A helical minibinder against mRNA interferase endoA

The starting design is a 90-residue minibinder that rests three helices against mRNA interferase endoA from Clostridia.

Target sequence: MSTGIQSGDVVLISLPPHEPKGHEQEGLRPAIIIAIPNGHVRYPVAIVVPVTSQTGNWTNQNPKLYIQIPQGTRGLPKLSVALIDQVRAIDVMRVTIFTIYS

Starting design: MSAAELNRRLARHLAEKIANGELSDEEVEIAVEFVEGQIRYTKRLLAEAMKTSPVMAERYYNRLMLLLEIHKMFKKAVKEMRKAKGIPPQ

Backbone model:
């Protein structure tokens, strides 16, 4: 019945390259599921926030956009940063590994 | 098709990409470490649920078994990738 994905899950997603290129995250990436549509939907799209373990001084310079996630939280193996400024909608087909609920 | 079967198919597809060398070393590390992290986290959830909720304990146990299966797929794929590149197993 459901895909097994819920809000708050950390999943692996495969992000397409962008054209034209910019600073958007690409490739295989952990991400946090923010929203999954309920009920009957036109297209199976989820809202996600990519996560990176590549930190730096920038991590602390805007805490509303760059949320630090301690190692081990939701199974993340490294200290990570959620990139709120890269929130995006993705087709759920781009989720390559997710957890099962129900 | 169940969510478990979908996860298994997606994991098998990713494992094939690993084995065929279609992912960078960084991407392979991300995939393996992600599954290992999910295993550790699910074990913690299972241990807590066994104290409070048999229904949730069963769900976390089933999730753990699937994650262990996926981890085995990924480890096998890494070995195949290394063999194809001439890298000794670790």
């Amino acid at each position: 019945m459901s895909t097994g994905i819920q809000s708050g899950d950390v999943v692996l997603i495969s992000l397409p390259p962008h054209e034209p290129k910019g600073h958007e995250q690409e490739g295989l990436r952990p991400a946090i599921i923010i929203a999954i549509p309920n009920g009957h939907v036109r297209y199976p799209v989820a809202i996600v926030v990519p996560v990176t373990s590549q930190t730096g001084n920038w991590t602390n310079q805007n805490p509303k956009l760059y949320i630090q996630i301690p190692q081990g939280t939701r199974g993340l193996p490294k200290l990570s940063v959620a990139l709120i400024d890269q929130v995006r909608a993705i087709d759920v087909m781009r989720v390559t590994i997710f957890t099962i609920y129900s | 098709m169940s969510a478990a079967e979908l996860n298994r198919r997606l994991a098998r597809h990713l494992a094939e990409k690993i084995a065929n060398g279609e992912l960078s070393d960084e991407e392979v590390e991300i995939a393996v470490e992600f599954v290992e992290g999910q295993i550790r986290y699910t074990k913690r959830l299972l241990a807590e649920a066994m104290k409070t909720s048999p229904v949730m304990a069963e769900r976390y146990y089933n999730r753990l078994m699937l994650l262990l299966e996926i981890h085995k797929m990924f480890k096998k794929a890494v070995k195949e990738m290394r063999k194809a590149k001439g890298i000794p197993p670790q």

On binder helix 1, Leu6, Asn7 and Leu10 gather around target Phe98. Helix 2 sets Phe34 against target Val10, Val11, Leu12 and Ile97, while its Glu29 and Glu33 pair with target Lys78. Helix 3 lies along the target's C-terminal stretch.

Every structure and outcome here is computed rather than measured. Each variant is built on the best design so far, called the reference, and residues are the binder's unless marked as the target's.

Q: Suppose Glu33Ser and Arg59Met were present. Would this become a poorer binder?

A: No, it is predicted to be about as good. Ser33 still touches target Pro77 but loses the salt bridge to target Lys78, while position 59 stays peripheral. That bridge appears dispensable. Neither change is kept.

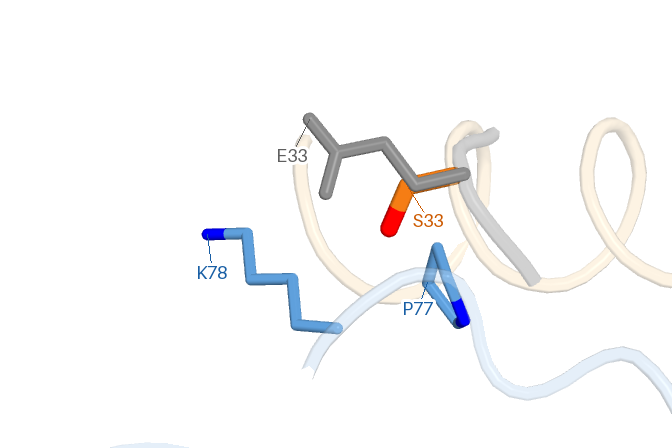
Glu33Ser beside target Pro77 and Lys78, with the old side chain gray, the new one orange and target residues blue. The close-ups each come from a single predicted structure, whose polar contacts are dashed; the text counts only contacts that most of the models share.

Q: Is the Phe34Ile variant a stronger binder?

A: No, it is predicted to be far weaker. Phe34 covers a hydrophobic patch, and with isoleucine the binder cannot be placed reliably. The smaller, branched side chain probably cannot fill in for the ring.

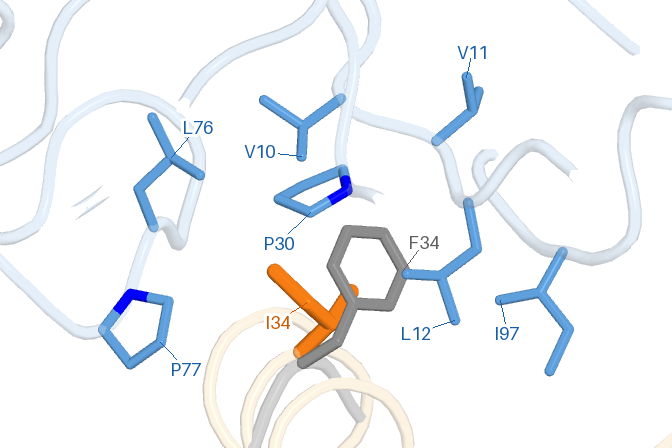
Phe34Ile with target Val10, Val11, Leu12 and Ile97.

Q: How would you characterise the impact of Leu10Met with Ile30Pro on the bound state?

A: The modelled bound state is destabilised. In the reference, Leu10 meets target Thr96 and Phe98, and Ile30 meets target Pro30; the variant has no dependable binding geometry. Proline may distort helix 2, but the two effects cannot be separated.

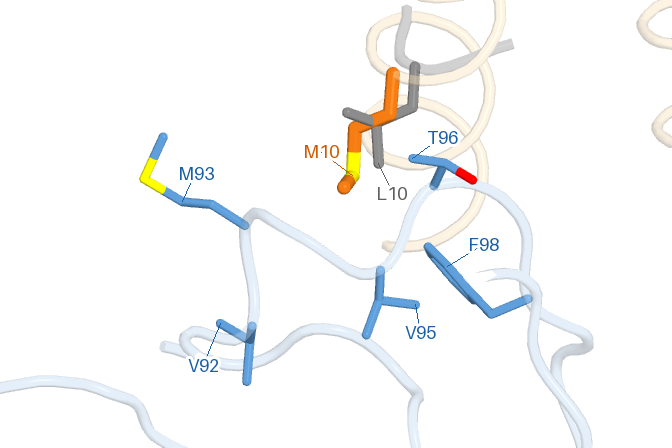
Leu10Met with target Val95, Thr96 and Phe98.

Q: Judge the Asn7Leu variant: does binding drop?

A: No, predicted binding holds steady. Asn7 hydrogen-bonds to the backbone of target Phe98, whereas leucine lies against target Ile97, Phe98 and Ile100. The added packing may offset the lost bond. The reference keeps Asn7.

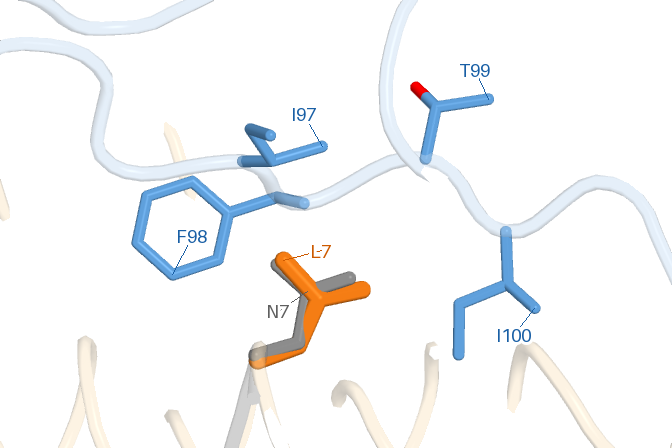
Asn7Leu with target Ile97, Phe98 and Ile100.

Q: Does Met50Glu make this binder stickier?

A: No, it is expected to be about equally sticky. Neither side chain at this helix 2 position keeps contact with the target, which probably explains the indifference.

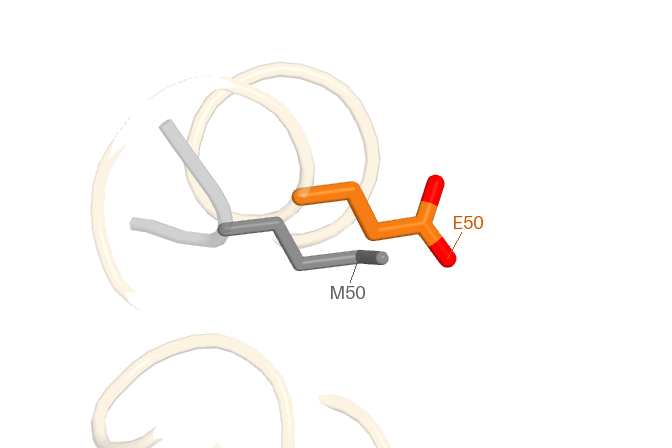
Met50Glu, with no target residue close enough to draw.

Q: Suppose Ala4Val were present. Would binding be poorer?

A: No, it is computed to be about as good. Both residues only graze target Ile100 from helix 1, so the extra bulk seems to find little to grip.

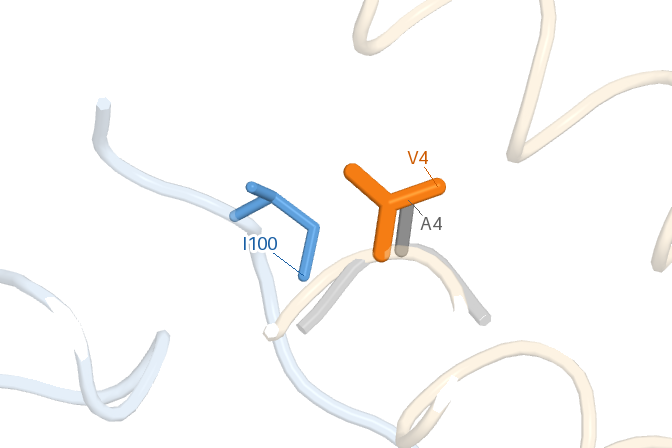
Ala4Val near target Ile100.

Q: Is the Arg40Lys variant a stronger binder?

A: No, it is predicted to bind about as well. Arg40, on helix 2, brushes target Pro77, and lysine makes no lasting contact. Hydrogen bonds appear from Gln38 to target Thr99 and from Arg63 to the backbone of target Ile100, without evident benefit.

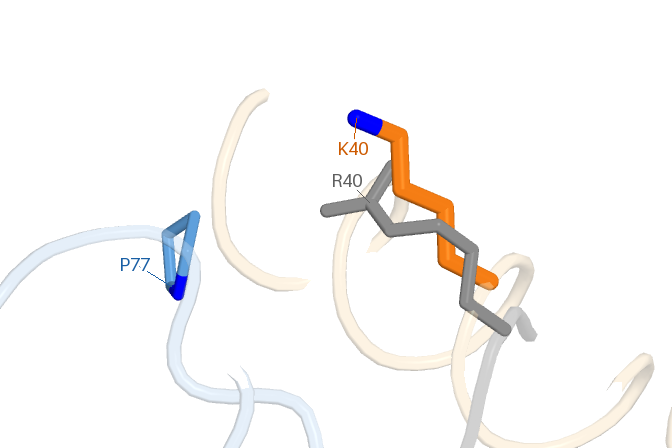
Arg40Lys near target Pro77.

Q: What do Glu29Gln and Arg59Val do to the bound state?

A: The modelled bound state is essentially unaltered. Gln29 gives up the salt bridge to target Lys78, and position 59 still only skims target Ser102. Again, one bridge to that lysine seems expendable.

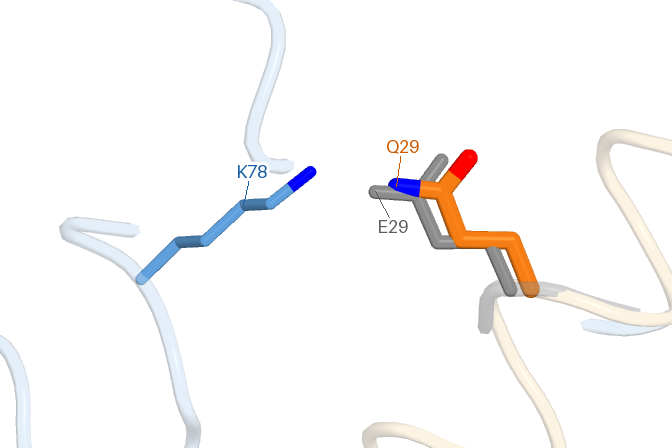
Glu29Gln near target Lys78.

Q: Judge the variant with Ala3Pro and Leu10Lys: does binding drop?

A: No, predicted binding climbs sharply, and this becomes the reference. Near the start of helix 1, Pro3 settles against target Gly4, where alanine makes only glancing contacts. Lys10 keeps leucine's contact with target Thr96, leaves target Phe98, and hydrogen-bonds to the backbone of target Val92 and Val95. Backbone carbonyls suit lysine's charged tip, though neither change can be credited alone.

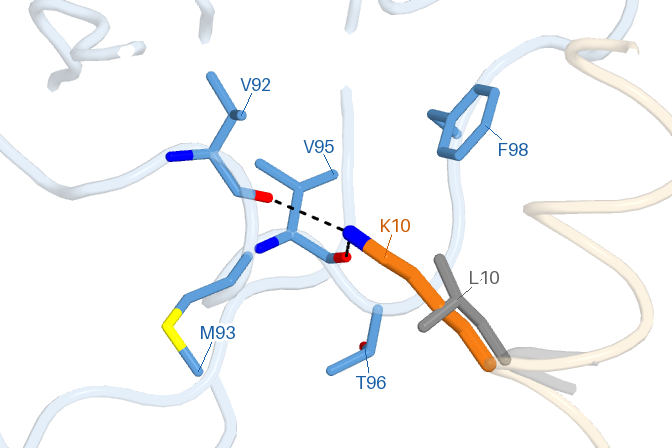
Leu10Lys with target Val92, Val95, Thr96 and Phe98.

Q: Does Glu16Lys make this binder stickier?

A: No, about equally sticky in the prediction. This helix 1 position has no stable target contact with either charge. A hydrogen bond appears between Arg44 and the backbone of target Gly72, but the reference stands.

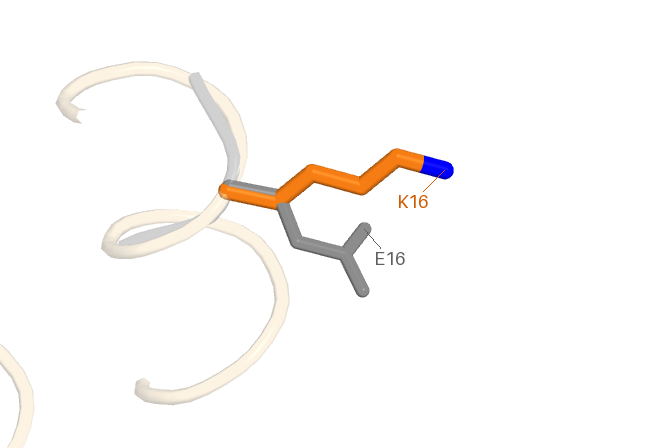
Glu16Lys, with no target residue within drawing range.

Q: Suppose Ile30Leu were present. Would this become a poorer binder?

A: Yes, it is predicted to be poorer. Ile30 rests on target Pro30, and leucine also reaches target Leu12, Leu28 and Arg29. Arg44 gains a backbone bond to target Gly72, while Glu29 loses its bridge to target Lys78. These contacts do not clearly explain the decline; touching more residues need not mean fitting better.

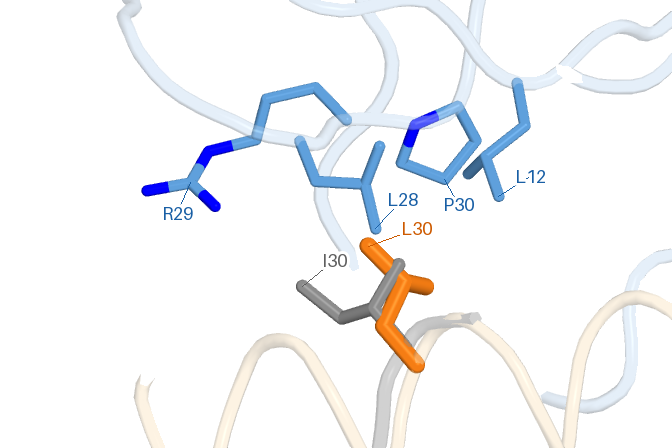
Ile30Leu with target Leu12, Leu28, Arg29 and Pro30.

Q: Is the Lys10Arg variant a stronger binder?

A: No, it is expected to bind about as well. Arginine keeps the backbone bonds to target Val92 and Val95 and adds one to target Met93. Either long, positive donor seems to suit this loop. Lys10 stays.

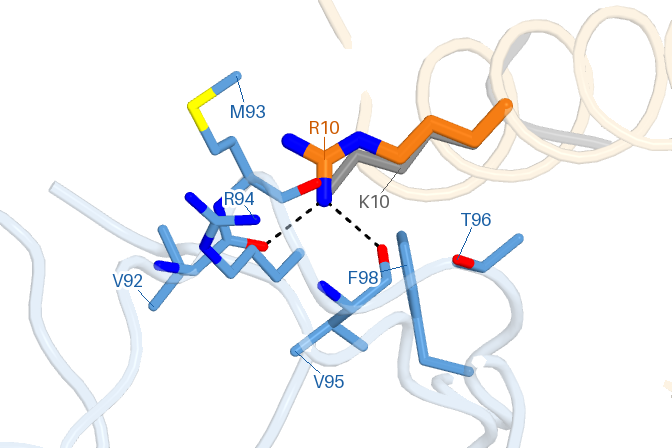
Lys10Arg with target Val92, Met93, Val95 and Thr96.

Q: How do Phe34Asp and Arg63Lys affect the bound state?

A: The computed bound state is destabilised. Of the ring's partners, Asp34 retains only target Leu12, and Ile70 loses target Ile97. Lys63 touches target Thr99 as arginine does. A short, charged group on a hydrophobic patch is the likelier cause, though it is not tested alone.

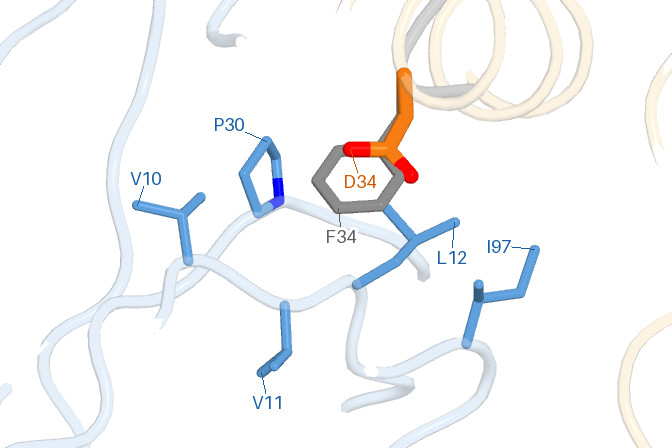
Phe34Asp with target Val10, Val11, Leu12 and Ile97.

Q: Judge the variant with Phe34Leu and Leu66Val: does binding drop?

A: Yes, predicted binding drops. Leu34 also holds only target Leu12, and on helix 3 the shorter Val66 loses target Ile100. Either loss may contribute, but alongside Phe34Ile this suggests that hydrophobicity alone is not enough at position 34.

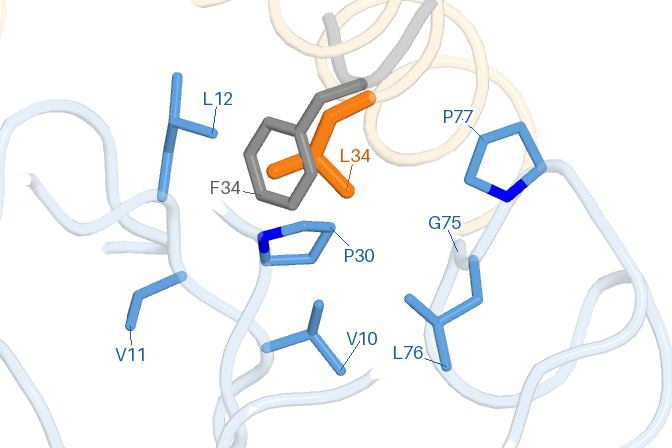
Phe34Leu with target Val10, Val11, Leu12 and Pro30.

Q: Does Asn7Leu, now alongside Pro3 and Lys10, make this binder stickier?

A: Yes, it is predicted to be much stickier, and becomes the reference. Leucine again trades the backbone bond for packing across target Ile97, Phe98 and Ile100. Elsewhere, Leu14 gains target Thr96, Arg59 gains target Ser102, and Arg63 bonds to the backbone of target Ile100. Leu66 loses target Ile100, and Ile70 and Phe74 lose target Ile97. Since the same change is neutral in the starting design, Pro3, Lys10 or both may seat helix 1 so that leucine pays off.

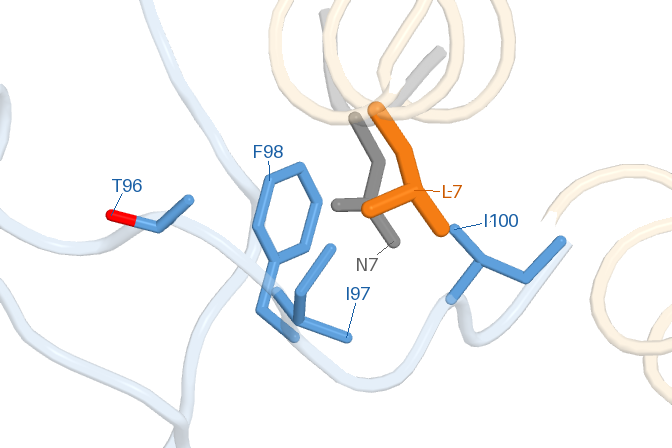
Asn7Leu with target Thr96, Ile97, Phe98 and Ile100.

Q: Suppose Leu7Gln and Glu16Lys were present. Would this become a poorer binder?

A: Yes, poorer by prediction. Gln7 keeps leucine's neighbours and adds backbone bonds to target Thr96 and Phe98, but Leu14 loses target Thr96. Position 16 still has no stable contact, and its change was neutral earlier, so glutamine is the likelier cause. Its bonds may not repay the cost of taking a polar group out of water.

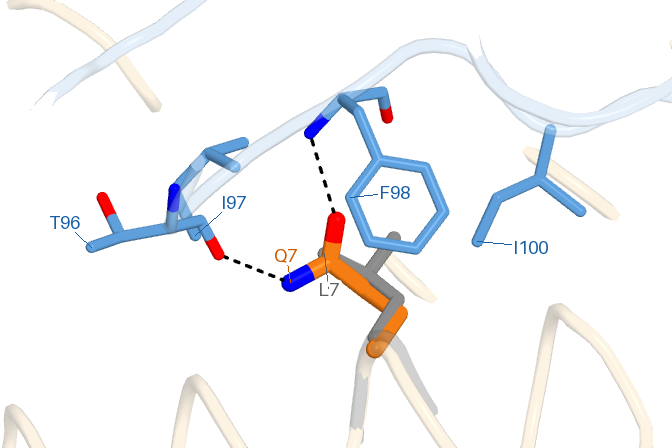
Leu7Gln with target Thr96, Ile97, Phe98 and Ile100.

Q: Is the Gln38Asn variant a stronger binder?

A: No, it is predicted to be far weaker. From helix 2, Gln38 hydrogen-bonds to the backbone of target Arg74; the shorter asparagine bonds to target Thr99 instead. Pro3, Leu14 and Arg63 gain contacts, but Phe34 loses target Pro30. Glutamine's reach probably helps hold this helix in place.

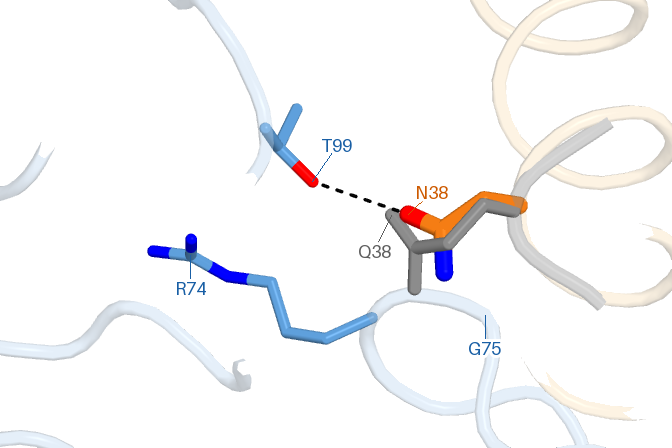
Gln38Asn with target Arg74, Gly75 and Thr99.

The best design carries Ala3Pro, Asn7Leu and Leu10Lys. Its interface is modelled with confidence, and it is predicted to bind far better than the starting design.

Final sequence: MSPAELLRRKARHLAEKIANGELSDEEVEIAVEFVEGQIRYTKRLLAEAMKTSPVMAERYYNRLMLLLEIHKMFKKAVKEMRKAKGIPPQ

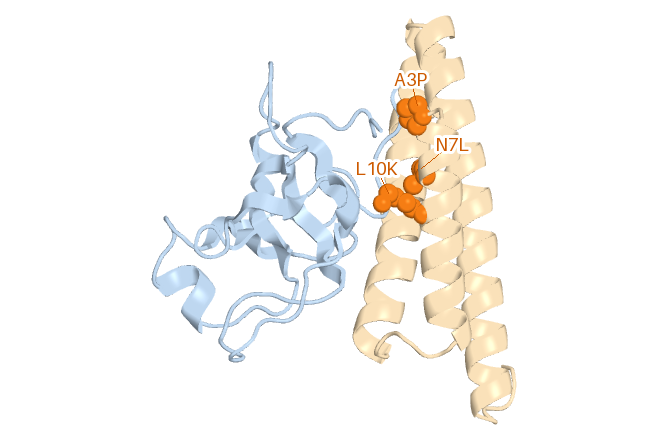
The final complex, with the target pale blue, the binder pale orange and the side chains that differ from the start as orange spheres.

What does this target want from a binder? On helix 1, the predictions favor a combination: proline at position 3, leucine at 7 against target Ile97, Phe98 and Ile100, and lysine or arginine at 10 to bond with the backbone of target Val92 and Val95. On helix 2, they favor isoleucine at 30 against target Pro30, phenylalanine at 34 over the hydrophobic patch around target Leu12, and glutamine at 38 to reach the backbone of target Arg74.

The predictions are largely indifferent to the changes tried at positions 4, 16, 40, 50 and 59, and to those that remove a single acid at 29 or 33. They argue against smaller or charged residues at 34, a shorter amide at 38, leucine and probably proline at 30, and a polar residue at 7 once Pro3 and Lys10 are in place.